# Editing a minibinder against a Propionicimonas hydrolase

The surface this binder covers is made almost entirely of loops, where acidic side chains mingle with prolines, aromatic rings and a few arginines. It belongs to an alpha/beta hydrolase family protein from Propionicimonas, and the sequence shown may be a single domain of that protein. The binder is a helical miniprotein of 74 residues.

Target: MRFVIAPGYLDSDEGHWQTLWQREWGAQAVRTAPSSWDEPEFEDWQAALDAAIEPGSVIVAHSLGCLATLAWLDRHPGVAAGAFLVAVPDAGRPDFPETSRGFARPTTPVADPVLMVGSTDDPYADWPFTQQTAALLGVRLVEVRGGGHLSTASGRGPWHEGRALLDEFVTGLSLTEPHP

Starting binder: QRRRLSARTYDKLVELLASVGFDPERIRSDPGFMALLHPDMVERLLDRKQKKLGLSDEEVAELKREYREFRASQ

A model of the two together, with the target as the first chain:
Amino acid sequence: MRFVIAPGYLDSDEGHWQTLWQREWGAQAVRTAPSSWDEPEFEDWQAALDAAIEPGSVIVAHSLGCLATLAWLDRHPGVAAGAFLVAVPDAGRPDFPETSRGFARPTTPVADPVLMVGSTDDPYADWPFTQQTAALLGVRLVEVRGGGHLSTASGRGPWHEGRALLDEFVTGLSLTEPHP
Amino acid sequence: QRRRLSARTYDKLVELLASVGFDPERIRSDPGFMALLHPDMVERLLDRKQKKLGLSDEEVAELKREYREFRASQ
Repeated sequence: MRFVIAPGYLDSDEGHWQTLWQREWGAQAVRTAPSSWDEPEFEDWQAALDAAIEPGSVIVAHSLGCLATLAWLDRHPGVAAGAFLVAVPDAGRPDFPETSRGFARPTTPVADPVLMVGSTDDPYADWPFTQQTAALLGVRLVEVRGGGHLSTASGRGPWHEGRALLDEFVTGLSLTEPHP
Repeated sequence: QRRRLSARTYDKLVELLASVGFDPERIRSDPGFMALLHPDMVERLLDRKQKKLGLSDEEVAELKREYREFRASQ
């Protein structure tokens, strides 16, 4: 199994659960490498996903990385095995950089398997936005109460509960027949 | 009581945000804009842009403290 780590705005620091999981996975994981983490450009981040994703990969995304991943899946249905999307943001908020405005929320159902994990008090996505997003995409949403943005600042460390959700999701992928 | 950012801190934060793609005229035209930003993001940006902005460690610490106090009072 290949895991593709797709961080959000400003990358994920040393204490972030994505970074800690990547270290545990070693050679099984790769991190996207866009040209800039603090001046994101949509097509640059698509190219970073293209370079990192191989057929059958599971994408593990956080925040802005989730929007980039959803757009990538829309462009490349049936290539990835699935995506685990944590803390999908409302990129229309005025506190996002102007260059991030090209990361629009998709409004159509996702063809590939997706699990969304959302926090009820995420400062970048209120809970109704998160619920609406999951409904529009036709994907399962798991609620985390009081998780903040589910970043390093949320104090979750290696986030064992989230890892259990990912492991359950990945196990479910092996029970799903691919469509020709 | 609601705190205000000093003019010096406000100008430096506008410079910081402009360095990452925010429009400084849009920021300045909205007096509530600085209250919308999350302190964690501002602090991470200050750390990342410290050298580019020519800030000492002491200046970064002061900017972080003033912004956090500003946000907490809103």

All structures and binding effects described here are computed, and none comes from a measurement. Each trial edits the best design so far, called the template, and is judged against it. The first template is the starting binder, which cannot be placed on the target with confidence.

## Trial 1: M41Y

With M41Y applied, binding to the target is predicted to be reduced. The edit swaps a flexible methionine in the binder's fourth helix for a rigid aromatic ring. Neither version settles on the target, so there are no dependable contacts to explain the decline. Met41 stays.

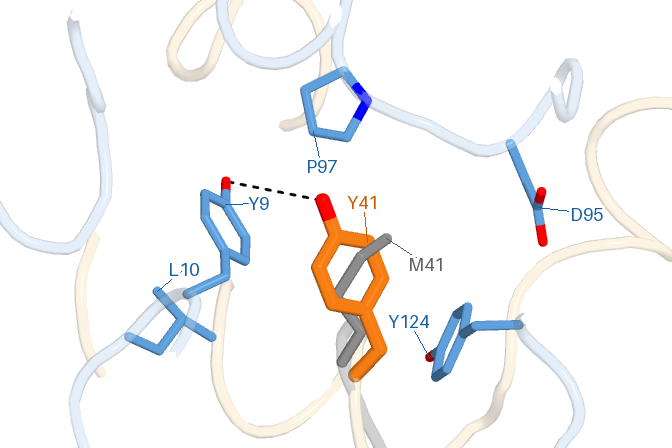
M41Y near target Tyr9, Leu10 and Tyr124, with the old side chain in gray, the new one in orange and target residues in blue. Only one of the repeated predictions is pictured each time, with dashes for its possible hydrogen bonds; the text follows the consensus of the predictions, so the two can differ.

## Trial 2: R26K

R26K is worth a look, because it leaves predicted binding about where it was. Lysine preserves the positive charge at this position in the binder's second helix, and the binder's placement remains uncertain. The template keeps Arg26.

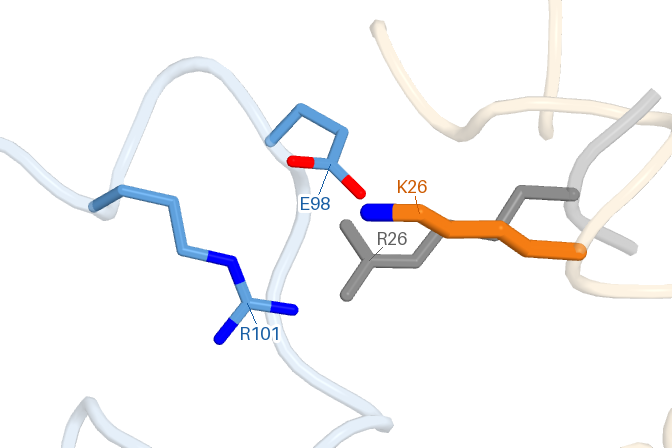
R26K beside target Glu98 and Arg101.

## Trial 3: R44Q

Upon R44Q, the complex is expected to form less readily. The binder's fourth helix loses a positive charge, which might matter against so acidic a surface, but neither design gives a reliable structure in which to check. The edit is dropped.

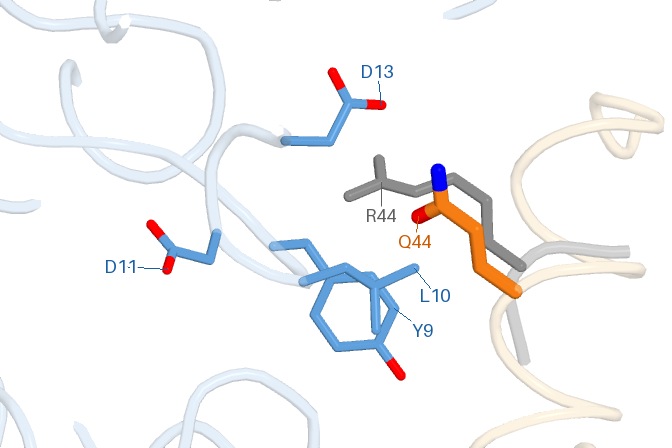
R44Q with target Tyr9, Leu10, Asp11 and Asp13.

## Trial 4: H38Q

If H38Q is introduced, the computed verdict for binding is a large improvement. The binder now takes up a well-defined position, and its Gln38, in the loop before the fourth helix, rests against target Pro123 and Tyr124. A flexible, neutral amide may fit these rings better than histidine does, although the earlier design offers no trustworthy contacts for comparison. This variant becomes the template.

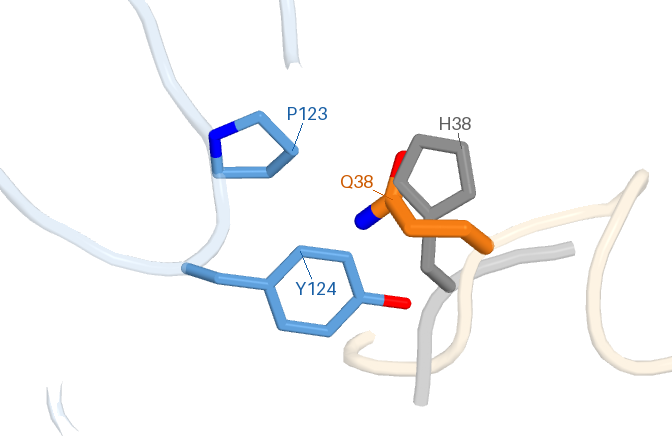
H38Q next to target Pro123 and Tyr124.

## Trial 5: F22R

With F22R applied, predicted binding is enhanced. In the loop after the binder's first helix, Phe22 lies against target Asp95, Phe96 and Pro97. Arginine keeps the Pro97 contact while adding a hydrogen bond to the Asp95 backbone and a salt bridge with target Glu98. An unfavorable approach between binder Arg26 and target Arg101 also disappears.

The gain plausibly comes from a side chain that can both cover the proline and donate a hydrogen bond. Arg22 is carried forward.

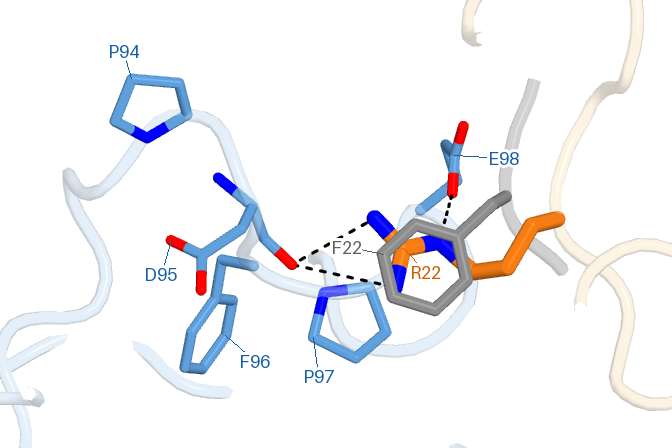
F22R against the target loop from Pro94 to Glu98.

## Trial 6: G21V

G21V is worth a look, because it severely impairs modelled binding. Gly21, at the end of the binder's first helix, only grazes target Glu39 and Thr99, and with valine there the binder loses its defined placement. A branched side chain may be hard to accommodate among this template's neighboring residues, but such faint contacts do not establish a cause. The template is unchanged.

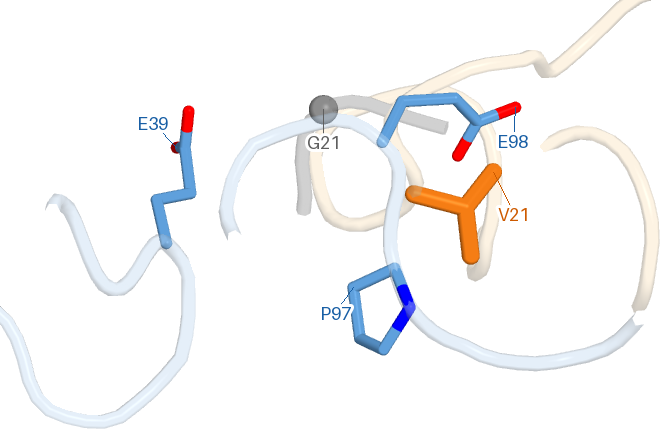
G21V laid onto the template's pose, near target Glu39, Pro97 and Glu98.

## Trial 7: R22F, D23N, R26I and G32R

Upon R22F, D23N, R26I and G32R together, the complex is predicted to form far less readily. Binder Phe22 returns to target Asp95, Phe96 and Pro97, giving up arginine's hydrogen bond and salt bridge. Binder Ile26 loses the packing and salt bridge that Arg26 has with target Glu98, and merely brushes Arg101.

On the binder, Asn23 skims Glu98 just as Asp23 does, position 32 in the third helix makes no lasting contact either way, and Leu37 gains a contact with Asp95. Losing the charge pairing with Glu98 is a likely cost, though the blame cannot be divided among the edits. None is kept.

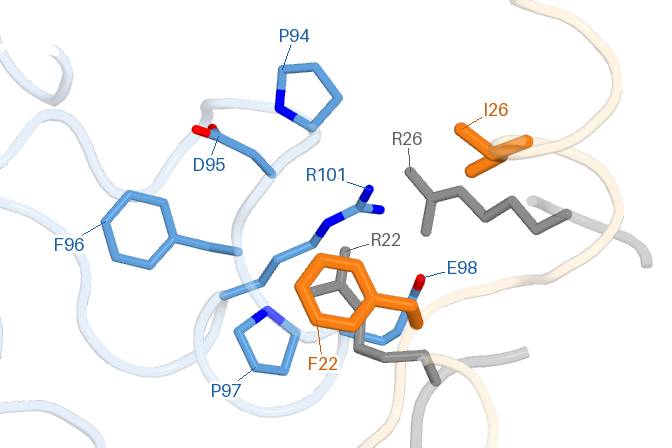
R22F and R26I with target Asp95, Phe96, Pro97, Glu98 and Arg101.

## Trial 8: G21R, R26Y, L36K and R44Y

If G21R, R26Y, L36K and R44Y are introduced, the predicted verdict is severe impairment. The binder no longer has a reliable position on the target.

In the template, binder Gly21 hardly meets the target, Arg26 pairs with Glu98, and Leu36 in the third helix leans on Pro94 and Asp95. Binder Arg44 lies against target Leu10, hydrogen-bonds to the backbone of Leu10 and Asp11, and forms a salt bridge with Asp13. With so much disturbed at once, no single edit can be held responsible, and the set is discarded.

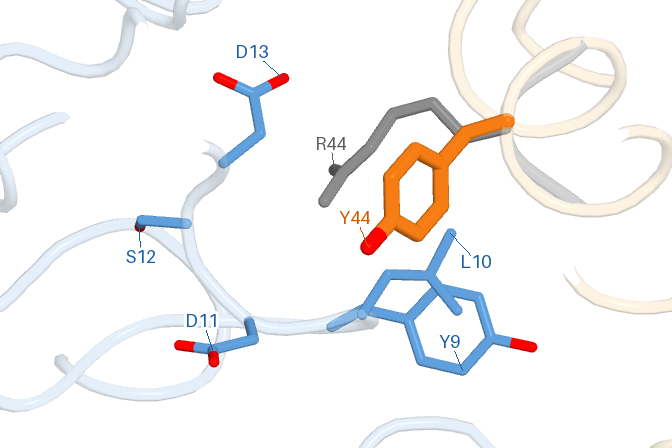
R44Y laid onto the template's pose, beside the target loop from Tyr9 to Asp13.

## Trial 9: R44H

With R44H applied, binding is expected to be greatly reduced. The binder's placement becomes uncertain. Histidine is shorter than arginine and mostly uncharged, so it probably cannot serve the backbone of target Leu10 and Asp11 while also pairing with Asp13. Arg44 remains.

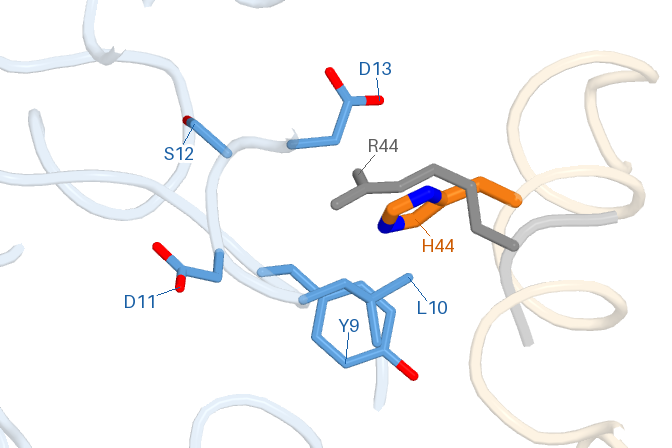
R44H with the target loop from Tyr9 to Asp13.

## Trial 10: L45H

L45H is worth a look, because it sharply weakens predicted binding. Leu45, in the binder's fourth helix, makes a hydrophobic contact with target Leu10, whereas the histidine variant finds no dependable arrangement. A flat, polar ring is presumably a poor partner for that leucine. The template keeps Leu45.

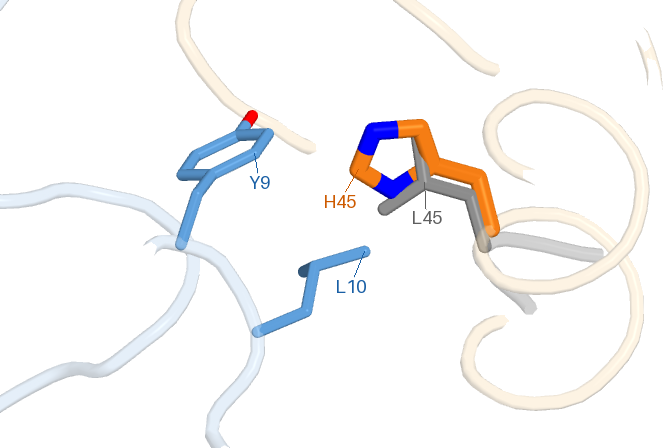
L45H beside target Tyr9 and Leu10.

## Trial 11: R44N

Upon R44N, the modelled complex forms much less readily. Again the binder cannot be placed with confidence. Asparagine can donate hydrogen bonds, but it lacks arginine's reach toward the target's Leu10 and Asp11 backbone and has no charge to offer Asp13. Together with the glutamine and histidine results, this suggests that polarity alone is not enough. Arg44 is retained.

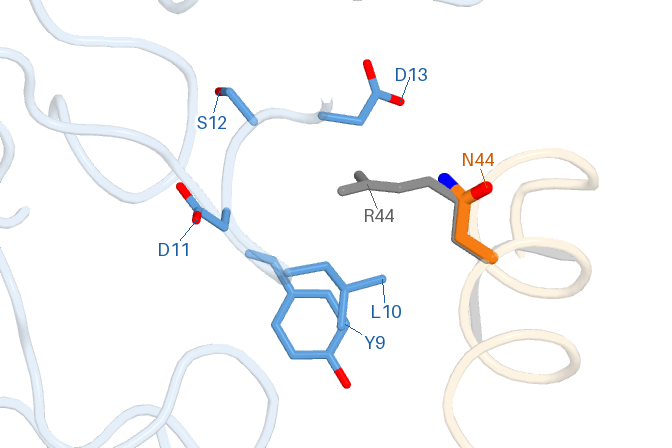
R44N laid onto the template's pose, near target Leu10, Asp11 and Asp13.

## Trial 12: V20F

If V20F is introduced, the computed verdict is a large loss of binding. Val20, in the binder's first helix, sits against target Asp38, and with phenylalanine no clear binding position emerges. The ring may be too bulky for the space that valine fills. The edit is set aside.

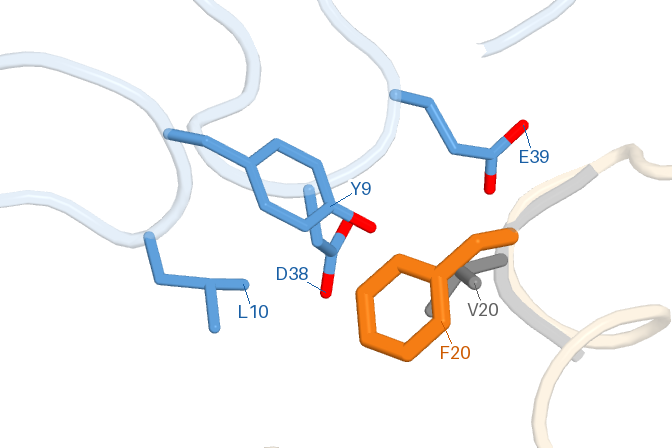
V20F laid onto the template's pose, with target Tyr9, Leu10, Asp38 and Glu39.

## Trial 13: L45K

With L45K applied, predicted binding falls steeply. The binder's placement is again unresolved. Although the target is rich in acids, the partner of binder Leu45 is the nonpolar Leu10, which an unbranched, charged side chain probably matches poorly. The template stands.

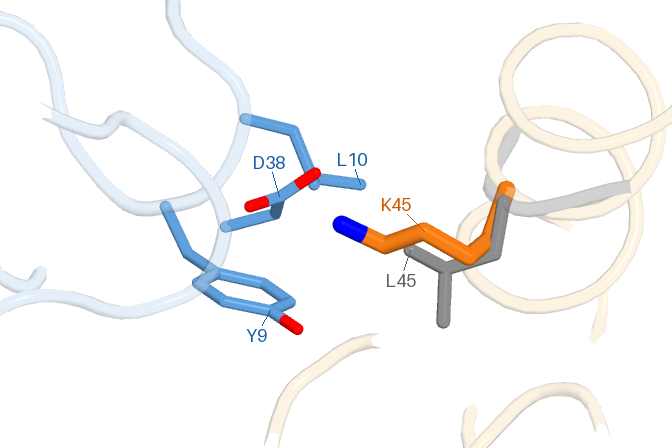
L45K laid onto the template's pose, near target Tyr9, Leu10 and Asp38.

## Trial 14: G21V, R22W, R26K and F70Y

The combination of G21V, R22W, R26K and F70Y is worth a look, because it improves predicted binding. Binder Val21 rests on target Pro97, where glycine only grazes nearby residues. Binder Trp22 gives up the salt bridge with Glu98, but keeps the Pro97 contact and the hydrogen bond to the Asp95 backbone, and also reaches target Tyr9.

Binder Lys26 maintains a salt bridge with Glu98, though it comes close to the like-charged target Arg101. Position 70, in the binder's fifth helix, has no stable target contact before or after.

G21V alone is very damaging in trial 6, so its effect appears to depend on the accompanying edits. Valine and tryptophan may cover Pro97 well as a pair, but this trial isolates neither. All four edits enter the template.

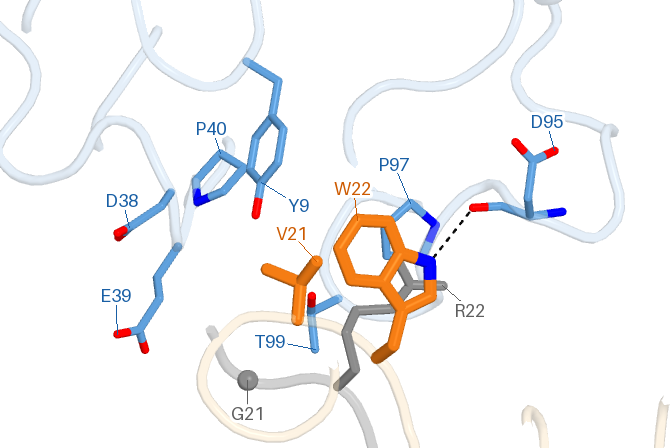
R22W and G21V with target Tyr9, Asp95, Pro97 and Thr99.

## Trial 15: L45M

Upon L45M, the complex is expected to form far less readily. In this template, binder Leu45 touches both Tyr9 and Leu10 of the target, and methionine leaves the binder without a settled position. Since even a hydrophobic replacement fares badly, leucine's branched shape seems to matter along with its nonpolar character. Leu45 stays.

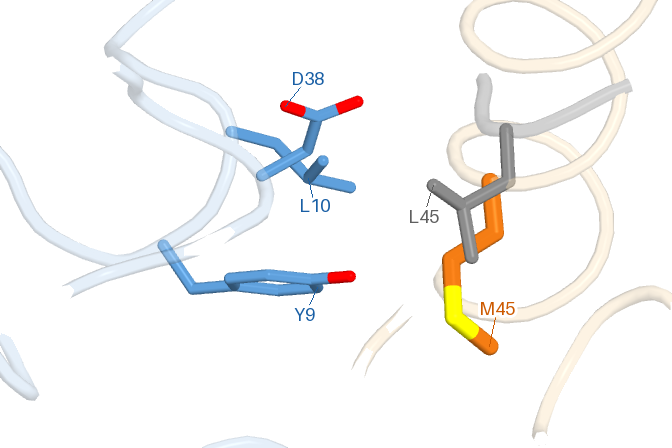
L45M with target Tyr9, Leu10 and Asp38.

## Trial 16: M41I

If M41I is introduced, the predicted verdict is impairment. Binder Met41 lies against target Tyr9, while isoleucine contacts Leu10 instead. Methionine's slender, flexible chain may suit the tyrosine ring better than a stiffer side chain does, which would also fit the result of M41Y. The edit is not adopted.

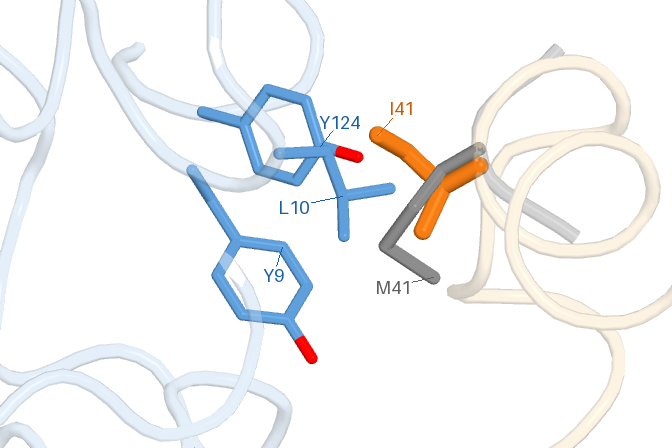
M41I near target Tyr9, Leu10 and Tyr124.

## Trial 17: Q38D

With Q38D applied, modelled binding is greatly reduced. Binder Gln38 rests on target Pro123 and Tyr124, but the aspartate variant cannot be positioned reliably. Aspartate is shorter and would bring a negative charge against those rings, and either change could be costly. Gln38 is kept.

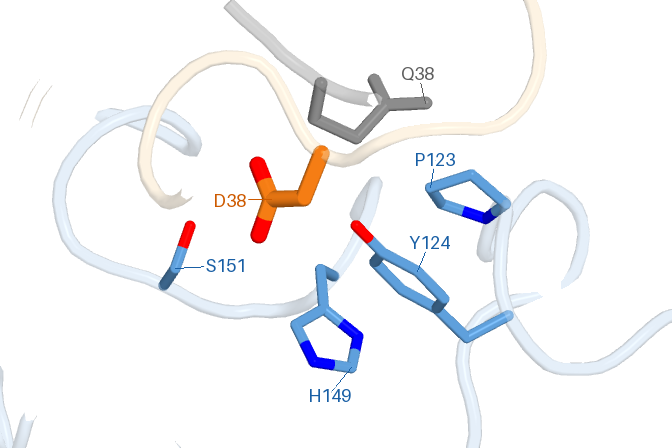
Q38D with target Pro123, Tyr124, His149 and Ser151.

## Trial 18: D11A, V21G, W22I and L36F

The set D11A, V21G, W22I and L36F is worth a look, because it heavily impairs predicted binding. Binder Ile22 only skims the target from Asp95 to Glu98, losing tryptophan's hydrogen bond and its close fit with Tyr9 and Pro97. Binder Gly21 trades the Pro97 contact for a backbone hydrogen bond with Glu98.

Binder Phe36 keeps leucine's contacts with target Pro94 and Asp95 and adds Arg93, while position 11 in the binder's first helix has no steady partner either way. Binder Lys49 and Lys52 gain salt bridges with target Glu39. These additions apparently fail to offset the weaker hold around Pro97, though the edits cannot be judged separately. None is carried forward.

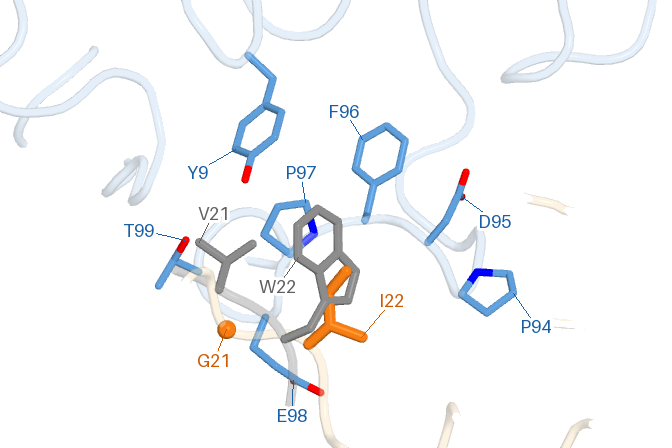
V21G and W22I with target Tyr9 and the loop from Pro94 to Thr99.

## What this target wants from a binder

The best design overall comes from trial 14 and differs from the start by G21V, F22W, R26K, H38Q and F70Y. Its predicted binding is far better than the starting binder's, and its interface is modelled with confidence.

Final binder: QRRRLSARTYDKLVELLASVVWDPEKIRSDPGFMALLQPDMVERLLDRKQKKLGLSDEEVAELKREYREYRASQ

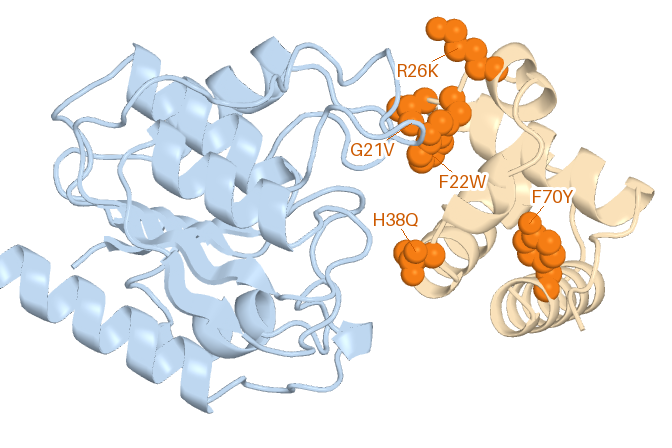
The final complex, with the target in pale blue, the binder in pale orange and the side chains that differ from the start as orange spheres.

Against the target loop from Tyr9 to Asp13, the predictions favor binder Met41, Arg44 and Leu45: a flexible nonpolar chain for Tyr9, a long positive hydrogen-bond donor for the backbone, and a branched hydrophobe against Tyr9 and Leu10. Every replacement tried at these positions lowers predicted binding.

Along the target loop from Pro94 to Glu98, they favor a side chain at binder position 22 that covers Pro97 and hydrogen-bonds to the Asp95 backbone, as arginine and tryptophan do. Valine at 21 is supported only alongside Trp22, Lys26 and Tyr70. A positive residue at 26 pairs with Glu98, and binder Phe33 and Leu36 add packing around Asp95.

At target Pro123 and Tyr124, neutral glutamine is preferred at binder position 38, and the nearby binder Asp40 touches target Ala153. Target Asp38 is met by the binder's compact Val20 and by salt bridges from Arg48 and Lys49, although those two basic residues are never edited.

The predictions argue against a bulky ring at binder position 20, histidine or aspartate at 38, stiffer side chains at 41, and giving up either Arg44 or Leu45. Even on this acidic surface, they favor positive charge where it has a specific partner, and well-fitted nonpolar side chains over Tyr9, Leu10 and Pro97.